Q: The target is a DUF433 domain-containing protein from Cyanophyceae, possibly just one domain of it: MVQATEHLYIVKDEHILGGEPIIKGTRTSVRAIVETWRMGVSPEEIPQGLPHLTLAQVFDALSYYSDHQDEINAYIERNRIPDELIDPLVRDL

The starting binder is a nanobody: EVQLVESGGGVVQPGGSLRLSCAASGFLISKAEMYWYRQAAGIERELIASIYDDGDADYVKSVKGRFTISRDNSENTMYLQMNSLRAEDTGLYYCATTTQNKRTGIWRAHWGQGTLVTVSS

In silico complex, binder last:
Amino acid sequence: MVQATEHLYIVKDEHILGGEPIIKGTRTSVRAIVETWRMGVSPEEIPQGLPHLTLAQVFDALSYYSDHQDEINAYIERNRIPDELIDPLVRDL
Amino acid sequence: EVQLVESGGGVVQPGGSLRLSCAASGFLISKAEMYWYRQAAGIERELIASIYDDGDADYVKSVKGRFTISRDNSENTMYLQMNSLRAEDTGLYYCATTTQNKRTGIWRAHWGQGTLVTVSS
């Protein structure tokens, strides 16, 4: 069952990413948008790499993050791949 | 290198059908999220359908019930079956995917060159 949030484009679906906040009509999580933004990709640039997203959806995801920082930060930490599990040749570039 | 090549476009009468193909190379479509877009003259490119790695699909309202996205993993090819075509469906149709660099986390979109669909009255 899809659960709406107070943010127009942000929903939760128990069948997608265990119920993480996602952009409605996609399988892109708020977490993925926040992580991309933290890497230095501006909100205006995110749809260039994730072309199924609109700018309005990106800003709504960041707004959701502003309202739910602890929730999203917990998902970020839970899903972080520790450096020791990444191929050393890739890691050092 | 990721490459996408569309084919199957053409001229069709209103109410007709076409099947578009998107041949993919450089990655496995079975592990990718893939999309169909269309672009009419003077209008921004619009997403019309998505297919996920598990085979589920989503559609925009204007095509839902008329268009079906599918794939053949053994041929590494995605399809768009377009039925009940209307003049408004005329445009250049693109397939697309996105990949994430596992080291940096950066996403990159990949596009085909497009295939033209003309629905003539």

Where do they meet?

A: The nanobody covers the target's Gly49 to His52, where a helix gives way to a loop. Binder Tyr35, Tyr37, Leu47 and Trp111 gather around target Pro51 and His52, while CDR2 meets target Arg27. CDR3 lies over target Gly49 and Leu50 and reaches Arg91 and Leu93 in the target's tail. Numbering runs sequentially along each chain, without an antibody scheme. Every structure and binding outcome here comes from computation, not experiment.

Q: What comes of the first step, p.Tyr52Arg, p.Thr104Val and p.Trp107Val in the binder?

A: It is predicted to impair binding severely, and no reliable complex emerges. Binder Tyr52 originally rests against target Arg27, where another arginine could be repelled, and valine offers much less surface than Trp107 for covering target Gly49 and Leu50. Binder Thr104 only grazes target Met39. The blame cannot be assigned to any one substitution.

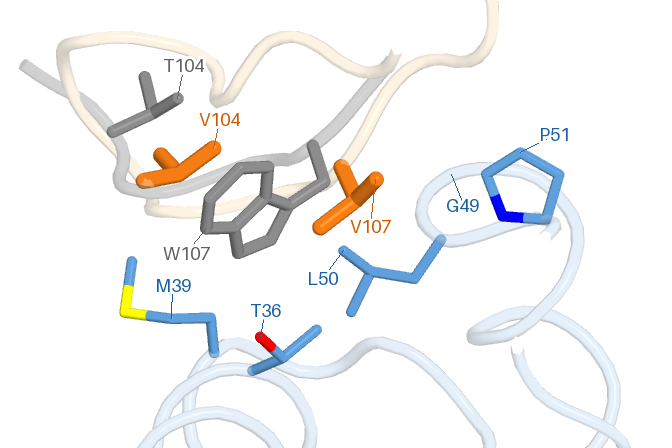
Substitutions p.Trp107Val and p.Thr104Val are overlaid on the earlier pose near target Thr36, Met39 and Gly49 to Pro51, with old side chains gray, new ones orange and target residues blue. Throughout, dashed lines are the polar contacts of just the one model drawn; the text counts only contacts that most of the models share.

Q: How about p.Asp58Ser, p.Arg103Asn and p.Ala109Thr?

A: These are expected to reduce affinity. Asn103 lacks the arginine's hydrogen bonds to the target's tail, and Ser58 gives up a faint touch on target Gly25. Thr109 gains a hydrogen bond to the backbone of target Gly49, and CDR3 gains others to target Thr36. However, the binder shifts and its Tyr35 loses target His52, so the losses seem to outweigh the gains.

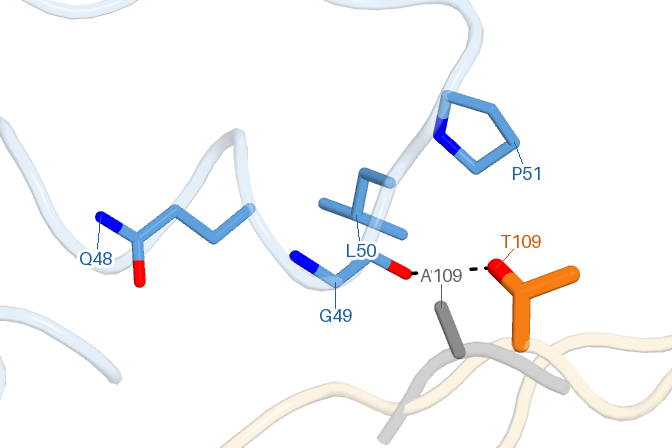
Substitution p.Ala109Thr is shown beside target Gln48 to Pro51.

Q: And p.Tyr35His alone, in CDR1?

A: A large drop in affinity is predicted, with no dependable placement of the binder. Tyr35 both hydrogen-bonds to target His52 and leans against it. Histidine is shorter and has no hydroxyl, so it probably cannot span the same gap.

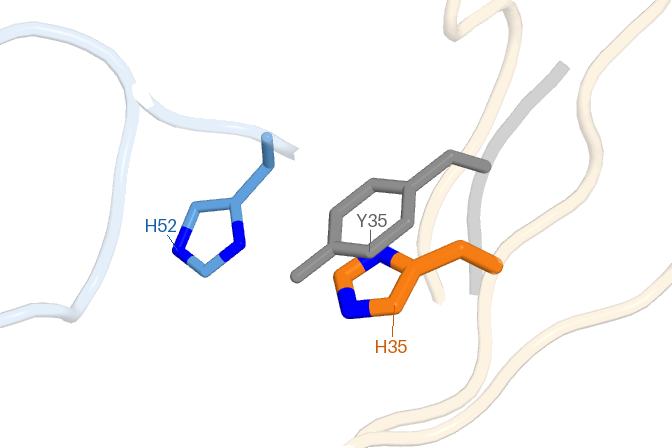
Substitution p.Tyr35His is shown with target His52.

Q: What do p.Asp54Pro, p.Thr98Asp and p.Ile106Val do?

A: Together they are predicted to impair binding greatly, leaving the docking uncertain. Proline removes the charge that pairs with target Arg27. Aspartate puts a carboxylate where Thr98 hydrogen-bonds to the backbone of target Gly49, and valine shortens a side chain near target Met39 and Val41. Any of these could contribute.

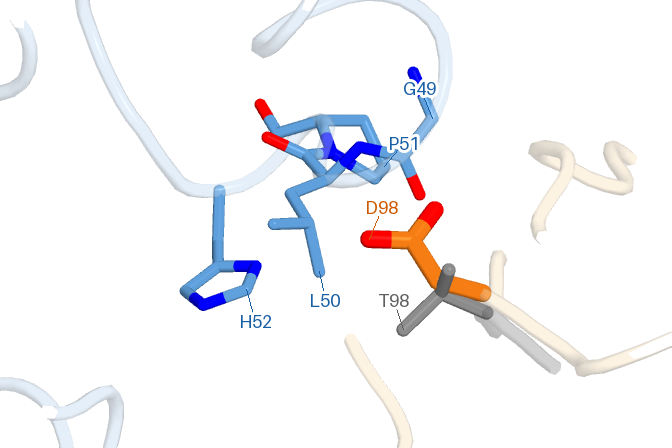
Substitution p.Thr98Asp is overlaid on the earlier pose beside target Gly49 to His52.

Q: What about p.Gly105Leu in CDR3?

A: This is predicted to improve binding, and it becomes the current lead. Glycine only skims target Thr36, whereas leucine packs against target Glu35 and hydrogen-bonds to Thr36 through its own backbone. Next door, binder Ile106 settles onto target Val41. Adding a side chain plausibly fills space along the target helix and steadies a flexible loop.

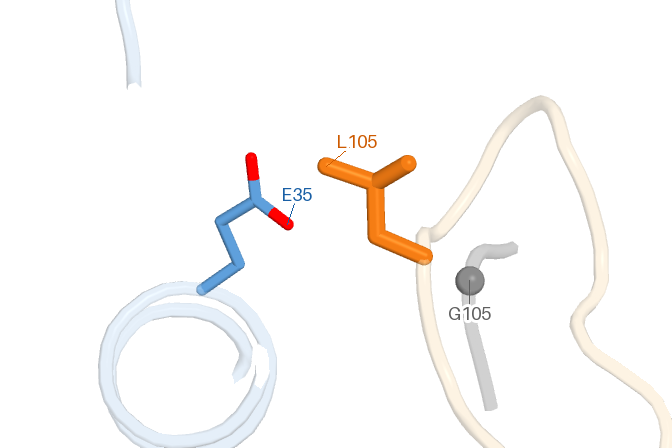
Substitution p.Gly105Leu is shown with target Glu35.

Q: With Leu105 carried forward, how does p.Trp107Tyr fare?

A: Predicted affinity is essentially unchanged, so the lead keeps tryptophan. Either ring covers target Gly49 and Leu50. Tyrosine also reaches target Ala32, and binder Thr98 gains packing against target Leu50, but Leu105 loses its hydrogen bond to target Thr36. These changes may cancel out.

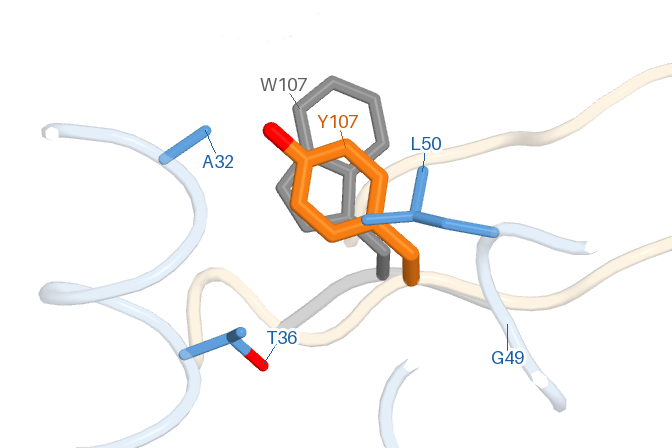
Substitution p.Trp107Tyr appears among target Ala32, Thr36, Gly49 and Leu50.

Q: And p.Tyr52Val in CDR2?

A: It is expected to reduce affinity sharply. Valine still touches target Arg27, but over in CDR3 the hydrogen bond to target Thr36 and the packing against target Val41 disappear. Tyrosine's particular size and flat shape may suit the arginine and help set the angle of the whole binder.

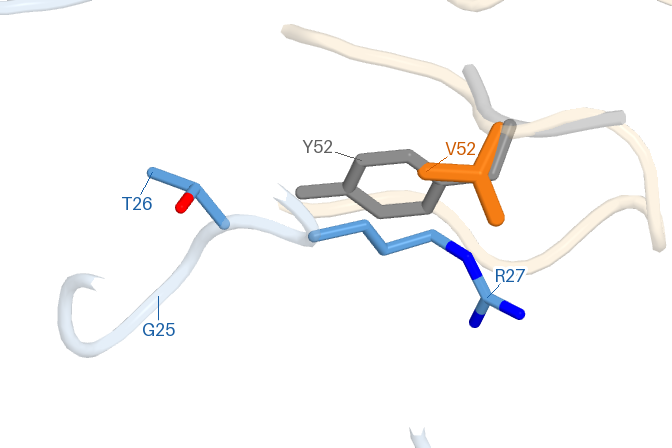
Substitution p.Tyr52Val is shown beside target Gly25, Thr26 and Arg27.

Q: What happens with p.Ile106Gln?

A: Binding is predicted to be badly impaired. Isoleucine makes a hydrophobic contact with target Val41, while polar glutamine finds no lasting partner. The binder also moves, and its Leu105 loses the hydrogen bond to target Thr36. This suggests that a nonpolar side chain here helps seat the loop.

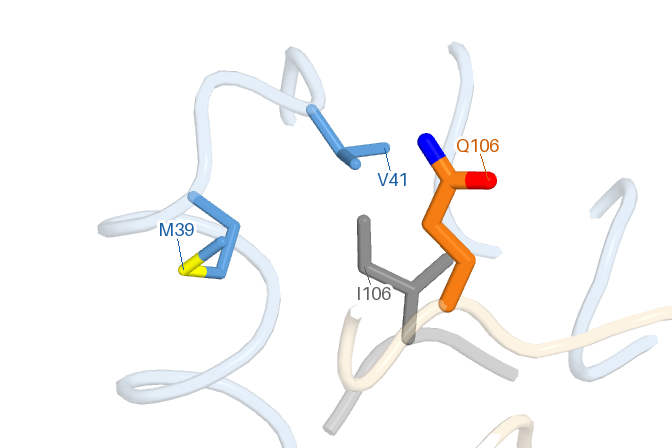
Substitution p.Ile106Gln is shown near target Met39 and Val41.

Q: How does p.Asn101Pro turn out?

A: Much lower affinity is expected, although neither residue holds a steady contact with the target. Binder Leu105 gains target Met39, while binder Ile106 loses target Val41. Proline restricts the backbone and removes its amide hydrogen, so the cost may come indirectly, through a reshaped CDR3.

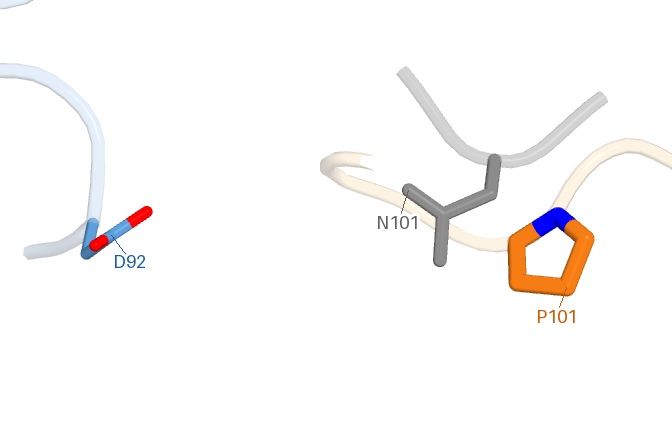
Substitution p.Asn101Pro is shown with target Asp92.

Q: What of the step combining p.Gln100Phe, p.Leu105Gly and p.Ile106Pro?

A: It is predicted to impair binding heavily. Phe100 trades a faint touch on target Glu35 for packing against target Met39 and a backbone hydrogen bond with target Leu93. Pro106 keeps target Val41, and other CDR3 residues gain packing. Gly105, though, gives up the hold on target Glu35 and Thr36. The contacts alone do not explain so large a decline.

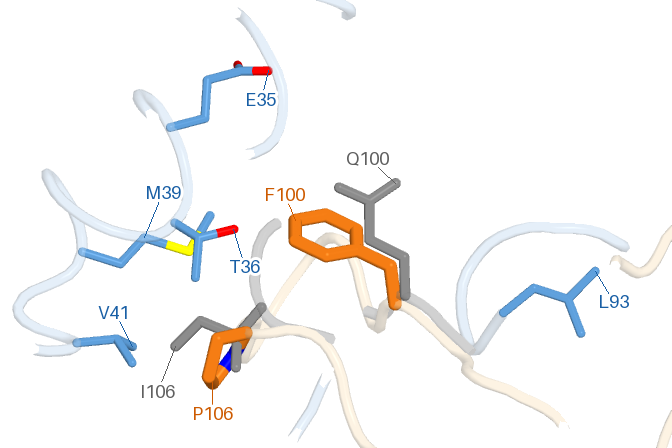
Substitutions p.Ile106Pro and p.Gln100Phe appear with target Glu35, Thr36, Met39, Val41 and Leu93.

Q: And p.Tyr52Trp, p.Asn101Asp and p.Ala109Arg?

A: This set is expected to reduce affinity greatly, and it yields no trustworthy bound structure. Small Ala109 fits against target Gly49 and Pro51, where arginine may have no room. Tryptophan may be too bulky beside target Arg27, and Asp101 adds charge at a position that has no stable contact in the lead. Their separate effects are unknown.

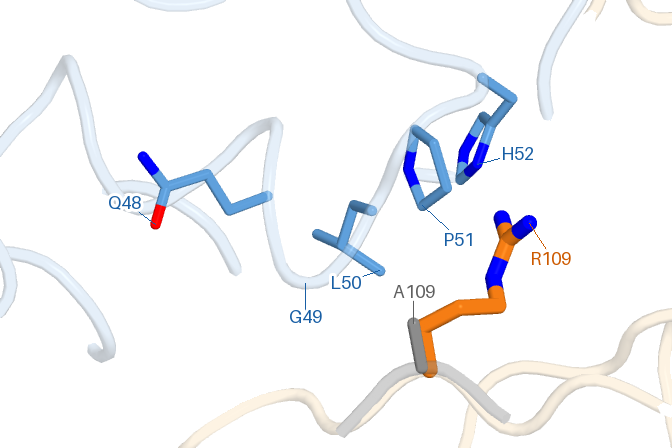
Substitution p.Ala109Arg is shown beside target Gln48 to His52.

Q: What does p.Leu105Pro do?

A: It is predicted to impair binding. Proline keeps leucine's contact with target Glu35 and its hydrogen bond to target Thr36, and adds packing against target Thr36 and Met39. Those contacts do not account for the loss, though the rigid ring might strain the loop.

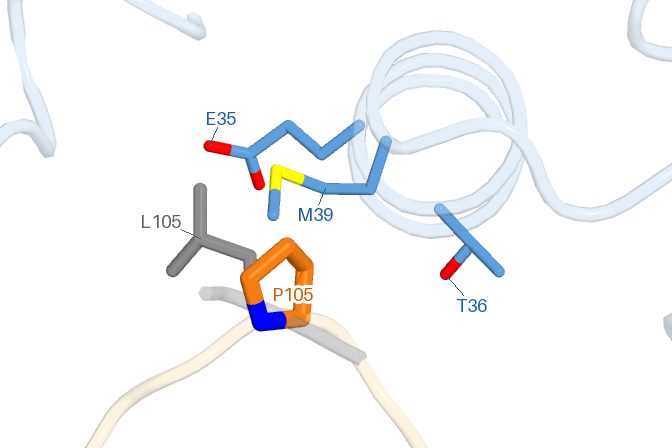
Substitution p.Leu105Pro is shown with target Glu35, Thr36 and Met39.

Q: How about p.Lys102Leu, p.Leu105Lys and p.Trp107Tyr?

A: The combination is expected to enhance affinity, and all three pass into the current lead. Leu102 packs against target Ile86, which lysine only brushes. Lys105 keeps the backbone hydrogen bond to target Thr36 and lies along target Glu35 and Met39. Its charge may suit the glutamate, although no salt bridge appears. Tyr107 still covers target Gly49 and Leu50 and adds Thr36. Since tyrosine alone is neutral in the earlier step, the gain probably involves the other substitutions or their interplay.

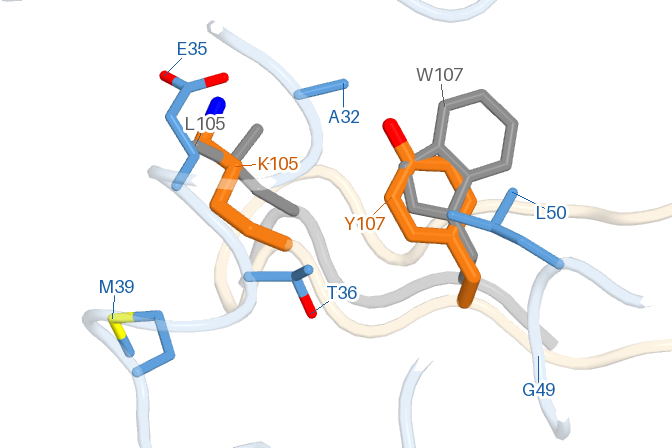
Substitutions p.Trp107Tyr and p.Leu105Lys appear with target Ala32, Glu35, Thr36, Met39, Gly49 and Leu50.

Q: From that lead, what follows from p.Leu102Arg, p.Tyr107Trp and p.Arg108Asn?

A: Reduced affinity is predicted. Arg102 only skims target Ile86 and its surroundings, and Trp107 lacks tyrosine's contact with target Thr36. Binder position 108 stays at the fringe of target Gly49 either way. Lost packing is a reasonable explanation, but no substitution is isolated.

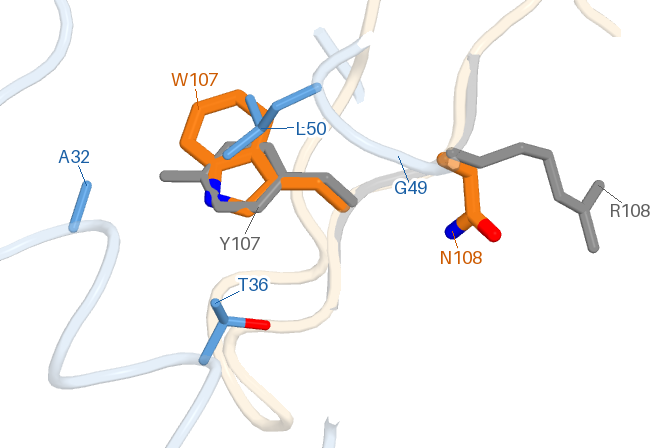
Substitutions p.Tyr107Trp and p.Arg108Asn are shown near target Ala32, Thr36, Gly49 and Leu50.

Q: And from p.Ala32Ser, p.Lys105Gly and p.Tyr107Trp?

A: This step is predicted to impair binding. Gly105 loses target Glu35, Thr36 and Met39, Trp107 misses target Thr36, and binder Leu102 comes away from target Ile86. Binder position 32 has no lasting contact in either form. The result fits the idea that CDR3 benefits from a side chain at 105.

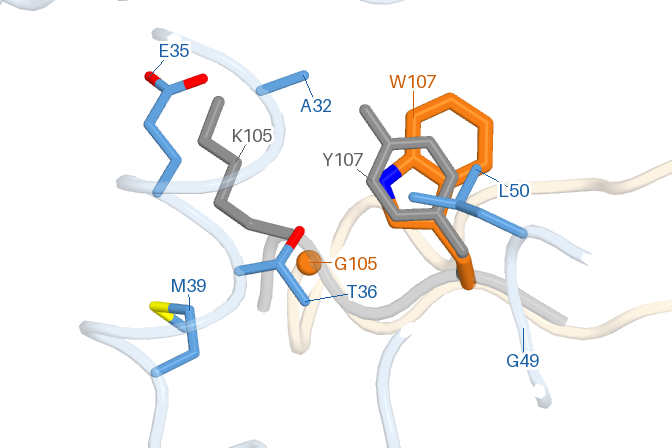
Substitutions p.Tyr107Trp and p.Lys105Gly appear with target Ala32, Glu35, Thr36, Met39, Gly49 and Leu50.

Q: What is the effect of p.Thr98His?

A: Expected affinity stays about level, and the current lead stands. Histidine gives up threonine's hydrogen bond to the backbone of target Gly49 but still rests against target Leu50. That bond therefore seems dispensable, at least with histidine in its place.

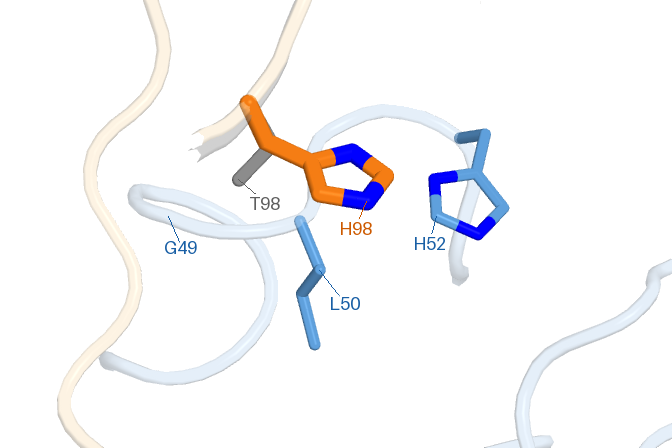
Substitution p.Thr98His is shown beside target Gly49, Leu50 and His52.

Q: What about p.Tyr52Val, p.Thr98Glu and p.Asn101Leu?

A: They are predicted to impair binding severely, with no credible arrangement of the complex. Valine at binder position 52 is already costly alone in an earlier lead. Glu98 may add to that by placing a charge beside hydrophobic target Leu50, while Leu101 replaces a polar residue lightly touching target Arg91 and Asp92.

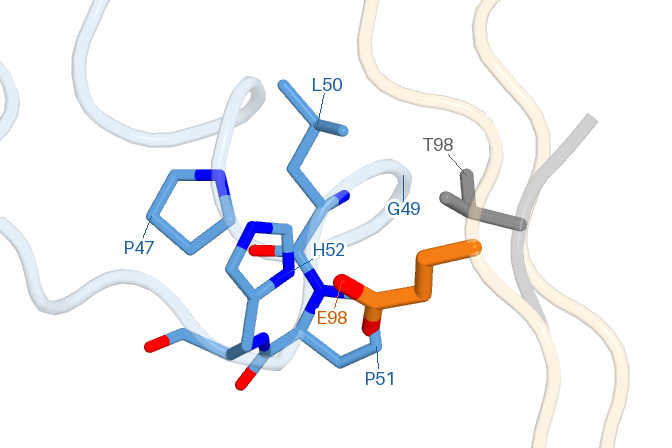
Substitution p.Thr98Glu is overlaid on the earlier pose near target Pro47 and Gly49 to His52.

Q: How do p.Gln100Arg, p.Leu102Arg and p.Tyr107Trp fare?

A: They are expected to reduce affinity steeply. Arg100 exchanges a slight touch on target Leu93 for a salt bridge to target Glu35, and Arg102 leaves target Ile86 to pair with target Asp92. Trp107 keeps the packing and hydrogen-bonds to target Thr36. These contacts look favorable and do not explain the result. Exposed salt bridges may repay too little for the lost hydrophobic contact.

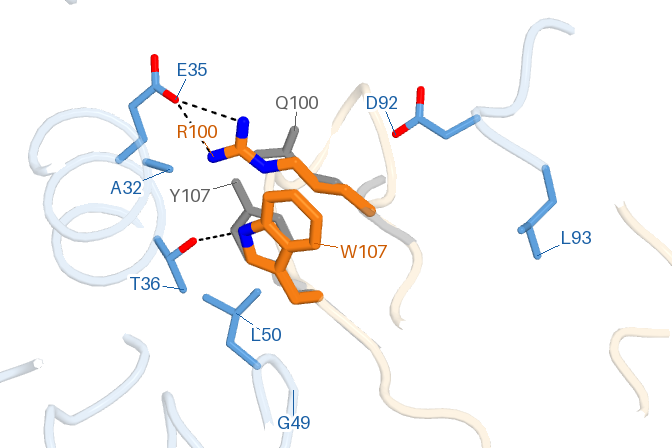
Substitutions p.Tyr107Trp and p.Gln100Arg appear with target residues including Glu35, Thr36, Asp92 and Leu93.

Q: Which design is best overall?

A: It is the lead that differs from the start by p.Lys102Leu, p.Gly105Lys and p.Trp107Tyr: EVQLVESGGGVVQPGGSLRLSCAASGFLISKAEMYWYRQAAGIERELIASIYDDGDADYVKSVKGRFTISRDNSENTMYLQMNSLRAEDTGLYYCATTTQNLRTKIYRAHWGQGTLVTVSS

Together these are predicted to improve binding greatly over the starting nanobody, with moderate confidence in the modelled interface.

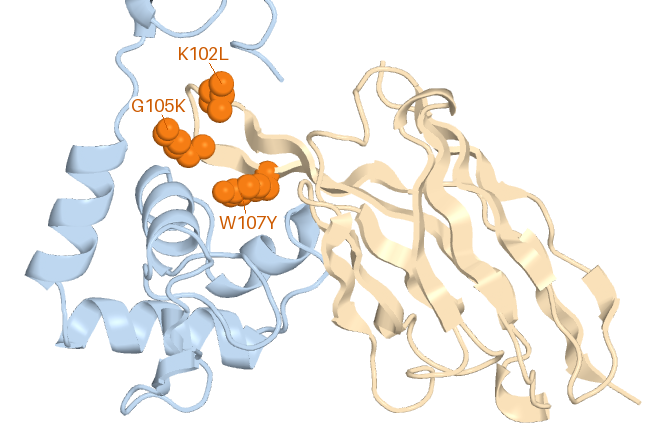
The whole final complex shows the target in pale blue and the binder in pale orange, with side chains that differ from the start as orange spheres.

Q: So what does this target want from a binder?

A: The predictions favor keeping binder Tyr35 against target His52 and binder Tyr52 against target Arg27. Binder Asp54 and Asp56 also pair with that arginine, binder Tyr37, Leu47, Ala109 and Trp111 surround target Pro51 and His52, and binder Arg103 ends up paired with target Asp83, though none of these is tested alone.

In CDR3, they favor a long, flexible side chain at 105 along target Glu35 to Met39, hydrophobic isoleucine at 106 against target Val41, and an aromatic ring at 107 over target Gly49 and Leu50. Leucine at 102 probably suits target Ile86, and 98 accepts threonine or histidine.

They disfavor shortening binder Tyr35 or Tyr52, proline at 101, glycine or proline at 105, and glutamine at 106. Acids at 98 and arginine at 102 or 109 also look risky, though only from combined substitutions. Extra contacts, even salt bridges, do not by themselves mean better predicted binding.